# A nanobody against a helix and strand of 3-dehydroquinate dehydratase

A phenylalanine stands among the small and acidic side chains of a helix in 3-dehydroquinate dehydratase from Bacteroidota. Beyond the helix, the chain turns through a proline and enters a β-strand. This stretch forms most of the site considered here for a nanobody (VHH) binder.

Target sequence: MKIKIMNGPNLNLLGTRQPELYGSTRFEDYFATLSAHFPEVTLSYFQSNHEGALIDELQLMIGQYDGLILNPAAYGHTSIALADALACLDMPIIEVHISDIYQREAYRQHTYTAAYAQHMITGKGLEGYKEAIEKLLRKS

Starting nanobody: QLQLVESGGGLVQAGGSLRLSCTASGSVDLEGWFRQGPGKEREFVAVIIVSTGRIYYVDSVKGRFTISRDNAKNTLYLQMNSLKSEDTAVYYCAAQRFGPEARWYWGKGTRVTVSS

Computed backbone of the complex, before any changes:
Amino acid sequence: MKIKIMNGPNLNLLGTRQPELYGSTRFEDYFATLSAHFPEVTLSYFQSNHEGALIDELQLMIGQYDGLILNPAAYGHTSIALADALACLDMPIIEVHISDIYQREAYRQHTYTAAYAQHMITGKGLEGYKEAIEKLLRKS
Amino acid sequence: QLQLVESGGGLVQAGGSLRLSCTASGSVDLEGWFRQGPGKEREFVAVIIVSTGRIYYVDSVKGRFTISRDNAKNTLYLQMNSLKSEDTAVYYCAAQRFGPEARWYWGKGTRVTVSS
């Protein structure tokens, strides 16, 4: 089973910026633990601050992956182009946010990307990614 | 194509020690040891992130097993001390390269048998 995790802008700073808010664990370290926990999954990772690079990576997934775990960060709230790219995918999509976006400013409570996700997981920190993998491995 | 060659398995009495080694044919980003006991699923034992040297162990081996790496020889080691019968398993070296098609590359495994 092939699953890609995609992280949007600024998520490369996890573990170094505002650790009291986002934790002190770098995402690369956490990714290693995810990979070890699910050795039967071919798990890959991509992060970019660039909207177009995220779109290009999504297009490369068509026909190649069994699931997408997306944390779109700010682009989830602003990017119709990113959402349009998700509409072209042929695999299940789970949207993840590290913080609870529903307890933040009103403009963060809606994402264009959510229209194409089968599930949204918010406010669980890094464990949200593990839960997303578990949901993709389960069959309804 | 990444190749992983393991050695060092064998029969050992409980309380004894073994040292496993694994040489990779190319660069790796994440490398580690997994094991599969009789009738059990494969579980991770220890992993190391090559670039940072950060190490993670499964709880059942903490304090008894030590993972280490000789970067010049591209060789991974597992020092197994205070072995118990429940450590009996086939031990696999495994590695990943980070990138668009990251997957685990597996060695053939080496058998460790711990007798009481």

All structures and changes in binding described here come from computation, not measurement. Residues are numbered sequentially along each chain, without an antibody numbering scheme. Each design makes one mutation in the current lead, the best binder so far, and is compared with it. The starting nanobody is the first lead.

## Design 1: L30Y

In the L30Y variant, the predicted interaction with the target is weakened. The binder's aliphatic Leu30 becomes a larger aromatic residue with a hydroxyl group. Neither the starting nanobody nor the variant can be placed reliably on the target, so contacts cannot explain the loss. Leu30 is kept.

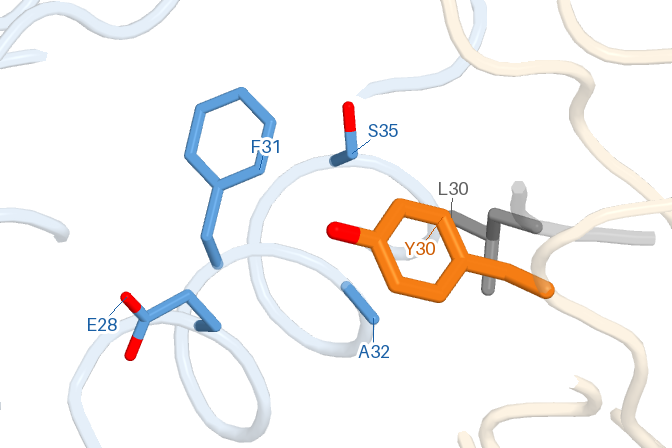
L30Y, with the old side chain in gray, the new one in orange, and target residues Glu28, Phe31, Ala32 and Ser35 in blue. Only one of the repeated predictions is pictured each time, with dashes for its possible hydrogen bonds; the discussion ignores those that don't recur across predictions.

## Design 2: G99I

With G99I in place, the binder is expected to underperform the current lead. Gly99 lies in the nanobody's third hypervariable loop, CDR3, where a β-branched isoleucine would restrict the backbone. Lost flexibility is a possible cause, although the binding geometry is uncertain both before and after. The mutation is dropped.

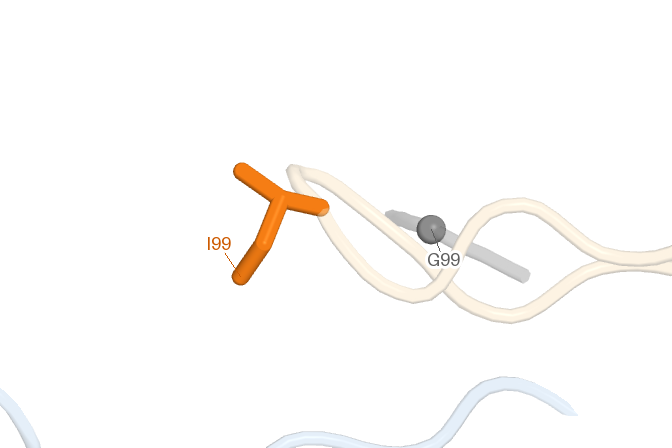
G99I, with no target residue near enough to be drawn.

## Design 3: G99S

The G99S variant, set against the current lead, is a weaker predicted binder, again without a dependable placement. Since small, polar serine and bulky, nonpolar isoleucine both lose ground, the loop may need a backbone shape that glycine adopts more easily. Gly99 stays.

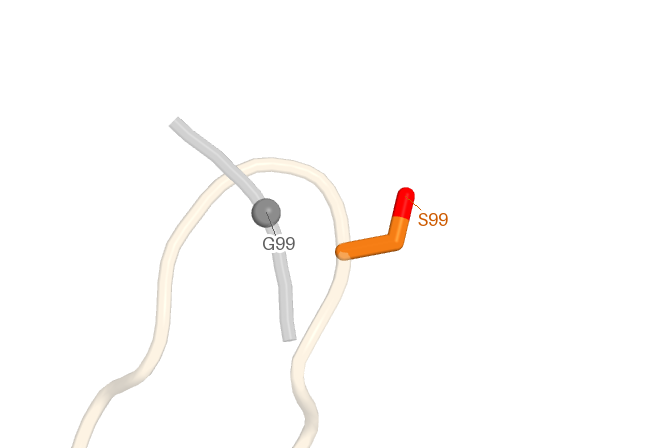
G99S, with no target residue within drawing range.

## Design 4: W104Y

The W104Y mutation weakens the computed interaction. Farther along CDR3, the indole of Trp104 gives way to a smaller phenol ring, which carries its hydrogen-bond donor in a different place. The complex is too uncertain to show whether size or polarity matters, and tryptophan is retained.

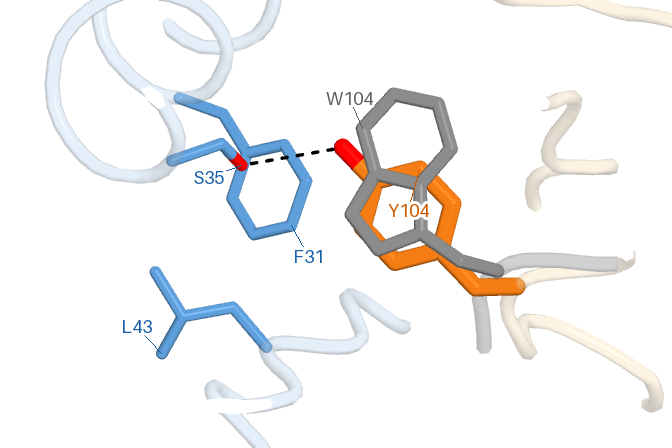
W104Y beside target Phe31, Ser35 and Leu43, with the old binder superimposed on the new pose.

## Design 5: R54S

With R54S in place, the binder is predicted to roughly match the current lead. Arg54, in the nanobody's CDR2, has no assignable contacts, whereas the modelled Ser54 just grazes Asp29 on the target helix. Removing a long, positive side chain at no evident cost suggests that arginine brings little net benefit here. The lead is unchanged.

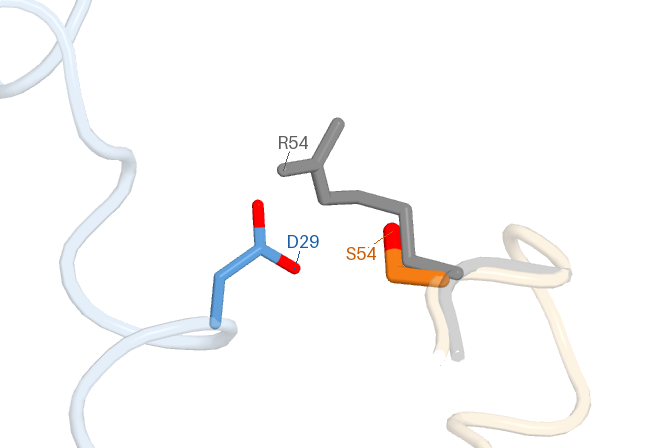
R54S and target Asp29.

## Design 6: Y56R

Set against the current lead, the Y56R variant is modelled as a weaker binder. An aromatic ring at the end of CDR2 is exchanged for a flexible, charged chain. With neither version settled on the target, no particular contact accounts for the difference. Tyr56 remains.

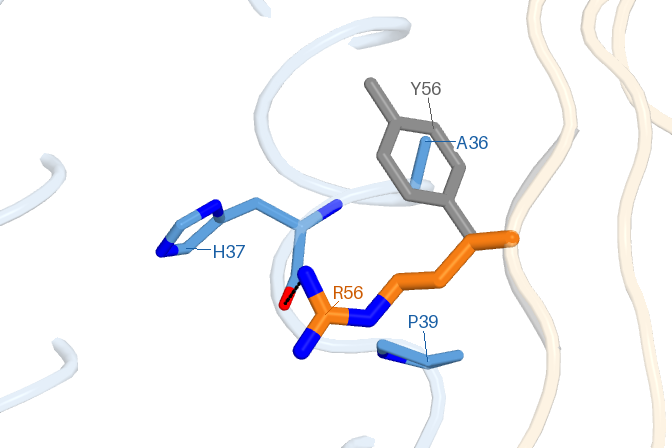
Y56R near target Ala36, His37 and Pro39, with the old binder overlaid on the new pose.

## Design 7: I49T

In the I49T variant, the computed interaction is weakened. Threonine preserves the β-branching of the binder's Ile49, at the start of CDR2, but is shorter and more polar. Loss of nonpolar surface could be responsible, though no trustworthy complex supports that reading. Ile49 is kept.

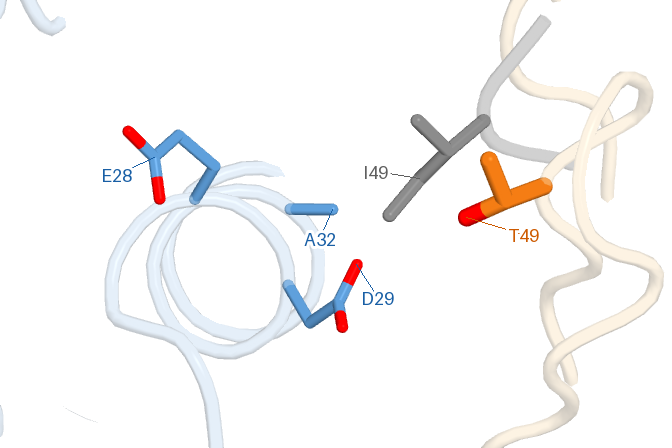
I49T with target Glu28, Asp29 and Ala32.

## Design 8: W104R

Carrying W104R, the binder is predicted to fall behind the current lead. Arginine offers length and hydrogen-bond donors, but replaces a broad aromatic face with a positive charge. The binding mode remains unresolved, and the mutation is discarded.

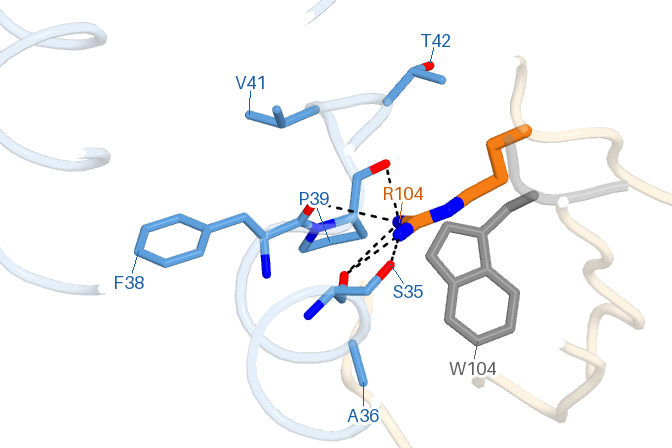
W104R among target residues including Ser35, Ala36, Pro39 and Thr42.

## Design 9: W104V

The W104V variant is a weaker predicted binder than the current lead. Valine is nonpolar but far smaller than tryptophan. Together with tyrosine and arginine, it suggests that this position prefers a large, mostly nonpolar side chain, an inference made without reliable contacts. Trp104 stays.

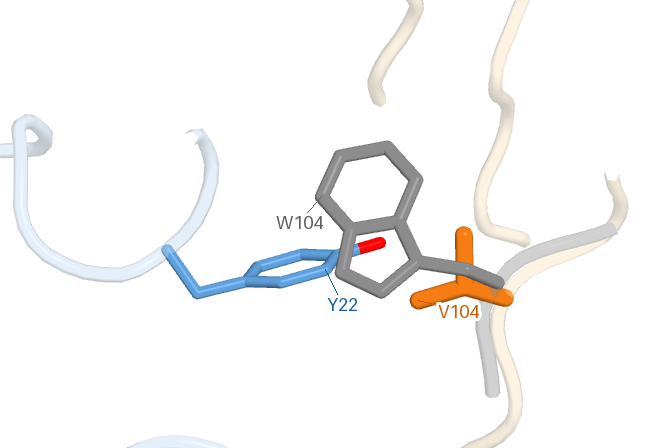
W104V and target Tyr22, with the old binder superimposed on the new pose.

## Design 10: L30H

The L30H mutation weakens the modelled interaction. Like tyrosine, histidine puts a flat ring with polar atoms where the nanobody's CDR1 has a branched hydrocarbon. Either shape or polarity might be at fault, and the uncertain placement cannot separate them. Leu30 is retained.

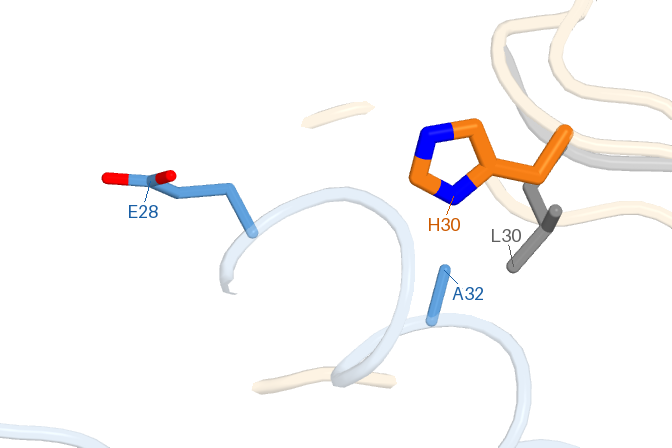
L30H near target Glu28 and Ala32, with the old binder overlaid on the new pose.

## Design 11: R54Y

With R54Y in place, the binder is predicted to outbind the current lead. Where the arginine version has no well-defined position, this variant has one, with Tyr54 resting against Asp29 and Thr33 of the target.

These two residues lie about one helical turn apart. A rigid ring can plausibly span them in a way that short serine cannot, and with less loss of freedom than arginine would incur. The R54Y variant becomes the lead.

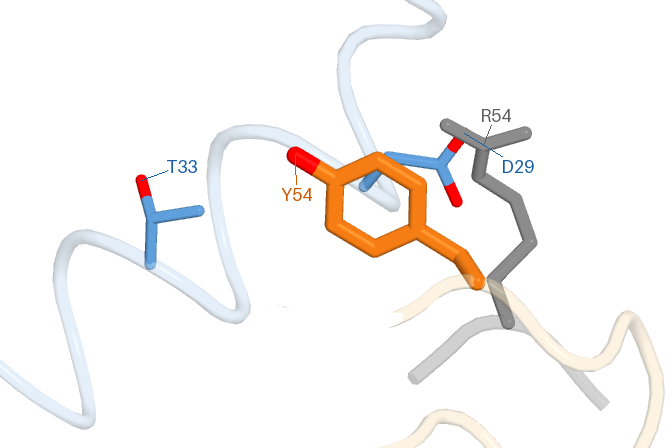
R54Y with target Asp29 and Thr33.

## Design 12: L30M

The L30M variant, set against the current lead, is a far weaker predicted binder. In the lead, Leu30 lies against the target's Ala32; with methionine, the nanobody can no longer be placed with confidence.

Methionine is also nonpolar and similar in volume, so hydrophobicity alone seems insufficient. As tyrosine and histidine also lose in the starting background, leucine's compact, branched shape is probably what suits this spot. The mutation is dropped.

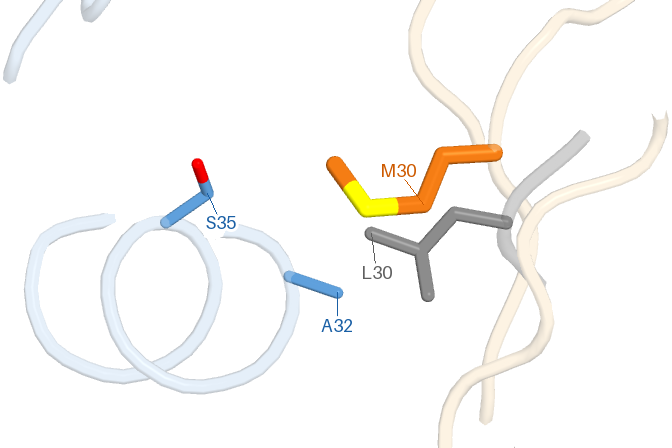
L30M beside target Ala32 and Ser35.

## Design 13: T52F

In the T52F variant, the predicted interaction is greatly weakened. Thr52 in CDR2 makes only glancing contact with target Arg26 and Asp29, and phenylalanine leaves the whole binding geometry in doubt.

A light contact need not signal a cavity waiting to be filled. The large ring may crowd these charged residues, shield them from water or distort its own loop. Thr52 stays.

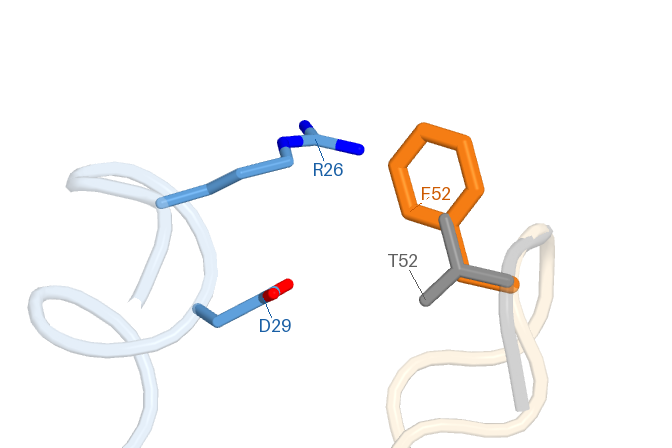
T52F with target Arg26 and Asp29.

## Design 14: D29W

With D29W in place, the binder is expected to surpass the current lead. The nanobody's own Asp29, in CDR1, has no persistent contact with the target, whereas Trp29 settles against Phe31 and Ala32 of the target helix.

A phenyl ring and a methyl group offer little to a carboxylate but make natural partners for an indole. Burial of this nonpolar patch probably explains the gain, and D29W/R54Y becomes the lead.

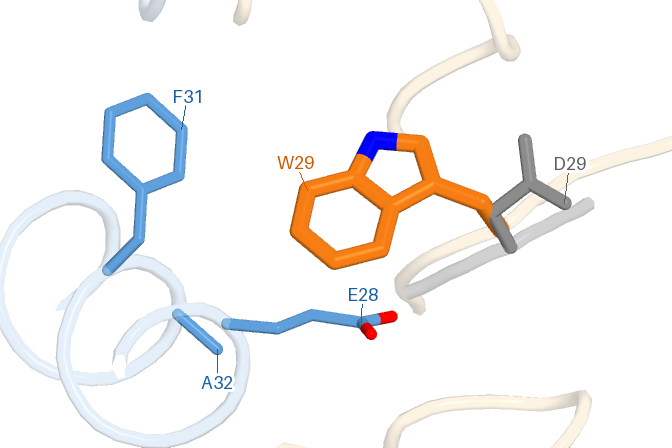
D29W beside target Glu28, Phe31 and Ala32.

## Design 15: Y54R

The Y54R variant, which restores the starting residue, is a weaker computed binder than the current lead. Arg54 still meets target Asp29 and forms a salt bridge with it, but lacks tyrosine's contact with Thr33. Elsewhere, the binder's Tyr56 loses its packing and hydrogen bond with target His37, while Trp104 gains a hydrogen bond to target Ser35 and contact with Ala36.

Surface salt bridges often yield little because both charges are already well hydrated. Here the new contacts apparently fail to repay those lost along the helix, and Tyr54 is kept.

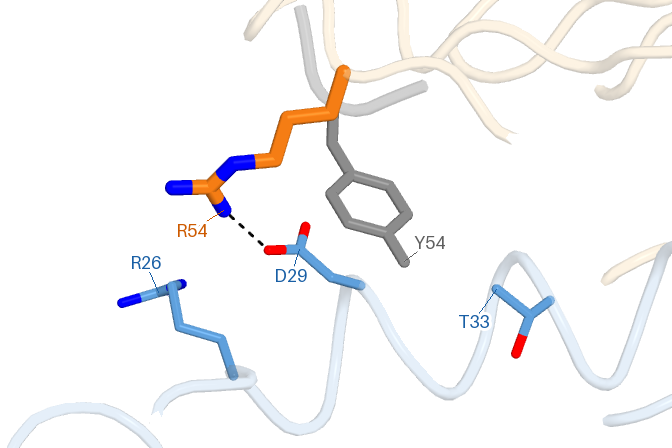
Y54R with target Arg26, Asp29 and Thr33.

## Design 16: Q96H

In the Q96H variant, the modelled interaction is weakened. Gln96, near the base of CDR3, hydrogen-bonds to target Ser35, whereas His96 merely brushes Ser35 and Leu43. The effect spreads along the binder's loop: Glu101 loses its salt bridge to target Lys2 and its contact with Thr42, and Ala102 parts from target Phe31.

Histidine can form hydrogen bonds, but its ring may not reproduce the geometry of glutamine's amide, which seems to help position the loop. Gln96 remains.

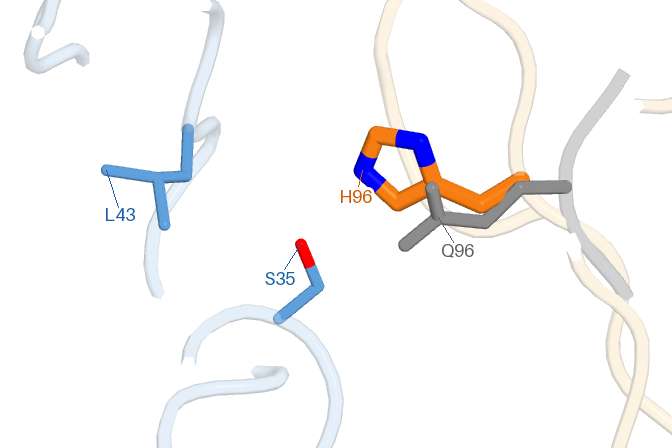
Q96H near target Ser35 and Leu43.

## Design 17: A102F

With A102F in place, the binder is predicted to outbind the current lead. Ala102 in CDR3 already touches target Phe31 and Leu43 and shares a main-chain hydrogen bond with Leu43. Phe102 keeps all of these interactions.

Because the partners are unchanged, their identity does not explain the gain. The larger ring probably covers more of the nonpolar surface between helix and strand while leaving the backbone pairing intact. A102F joins the lead.

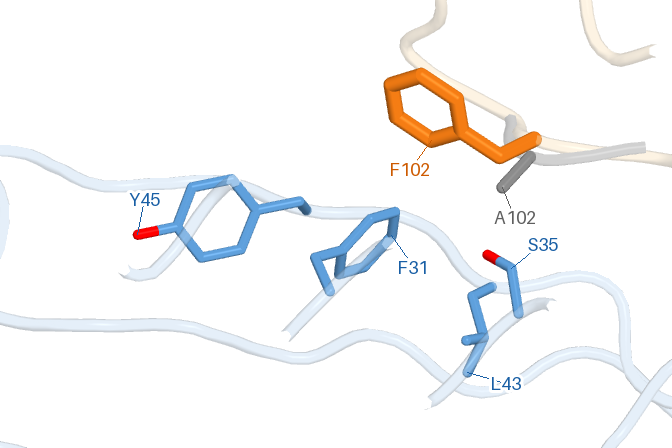
A102F among target Phe31, Ser35, Leu43 and Tyr45.

## Design 18: W104F

The W104F variant, set against the current lead, is predicted to be a roughly equivalent binder. Phe104 preserves tryptophan's packing against target Ser35 and Pro39 but loses its hydrogen bond to the Ser35 backbone. Meanwhile, the binder's Tyr56 and Arg103 gain contact with target Ala36 and Thr42, respectively.

Either the hydrogen bond contributes little or the new packing offsets it. The result fits a preference for a large nonpolar ring, although the unfavorable tyrosine, arginine and valine variants belong to a different background. The lead keeps Trp104.

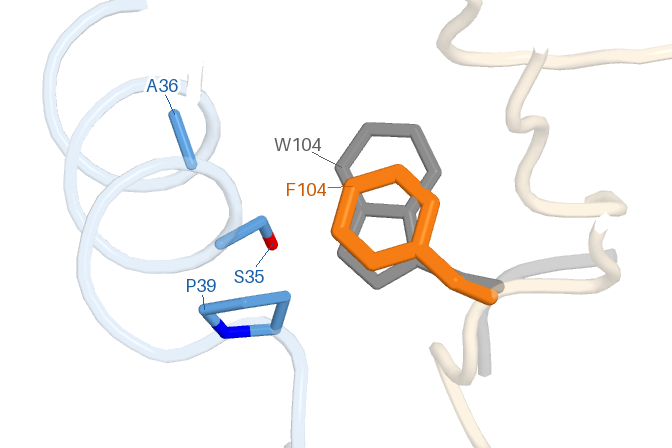
W104F with target Ser35, Ala36 and Pro39.

## The final design: D29W/R54Y/A102F

The best design overall carries D29W/R54Y/A102F. It is predicted to bind far better than the starting nanobody, and its interface is modelled with confidence.

Final sequence: QLQLVESGGGLVQAGGSLRLSCTASGSVWLEGWFRQGPGKEREFVAVIIVSTGYIYYVDSVKGRFTISRDNAKNTLYLQMNSLKSEDTAVYYCAAQRFGPEFRWYWGKGTRVTVSS

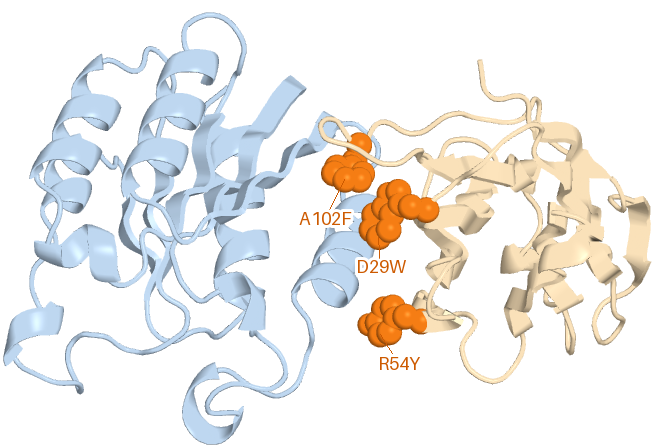
The whole final complex, with the target in pale blue, the binder in pale orange and the D29W/R54Y/A102F side chains as orange spheres.

## What this target wants from a binder

The predictions favor close, largely nonpolar coverage of the target helix. Aromatic side chains at binder positions 29 and 102 both meet target Phe31, while tyrosine at 54 lies against target Asp29. The target's small alanines receive branched and aromatic partners: Ala32 takes the binder's Trp29, Leu30 and Ile49, and Ala36 takes its framework residues Phe34, Phe44 and Val47. Target Pro39 is covered by the binder's Phe34, Trp106 and a large ring at 104, where tryptophan and phenylalanine serve about equally.

Polar contacts appear to align this surface. Binder Gln96 hydrogen-bonds to target Ser35 and Tyr56 to target His37, while Glu101 pairs with target Lys2. The backbones of binder Pro100 and Phe102 engage the target strand at Ser44 and Leu43, respectively.

Within the binder, the predictions favor keeping leucine at 30, isoleucine at 49, glutamine at 96 and glycine at 99. They disfavor a bulky ring at 52, arginine in place of tyrosine at 54 or 56, and small or more polar replacements at 104. Even beside the target's acidic Asp29, a well-seated ring is expected to serve better than an opposite charge.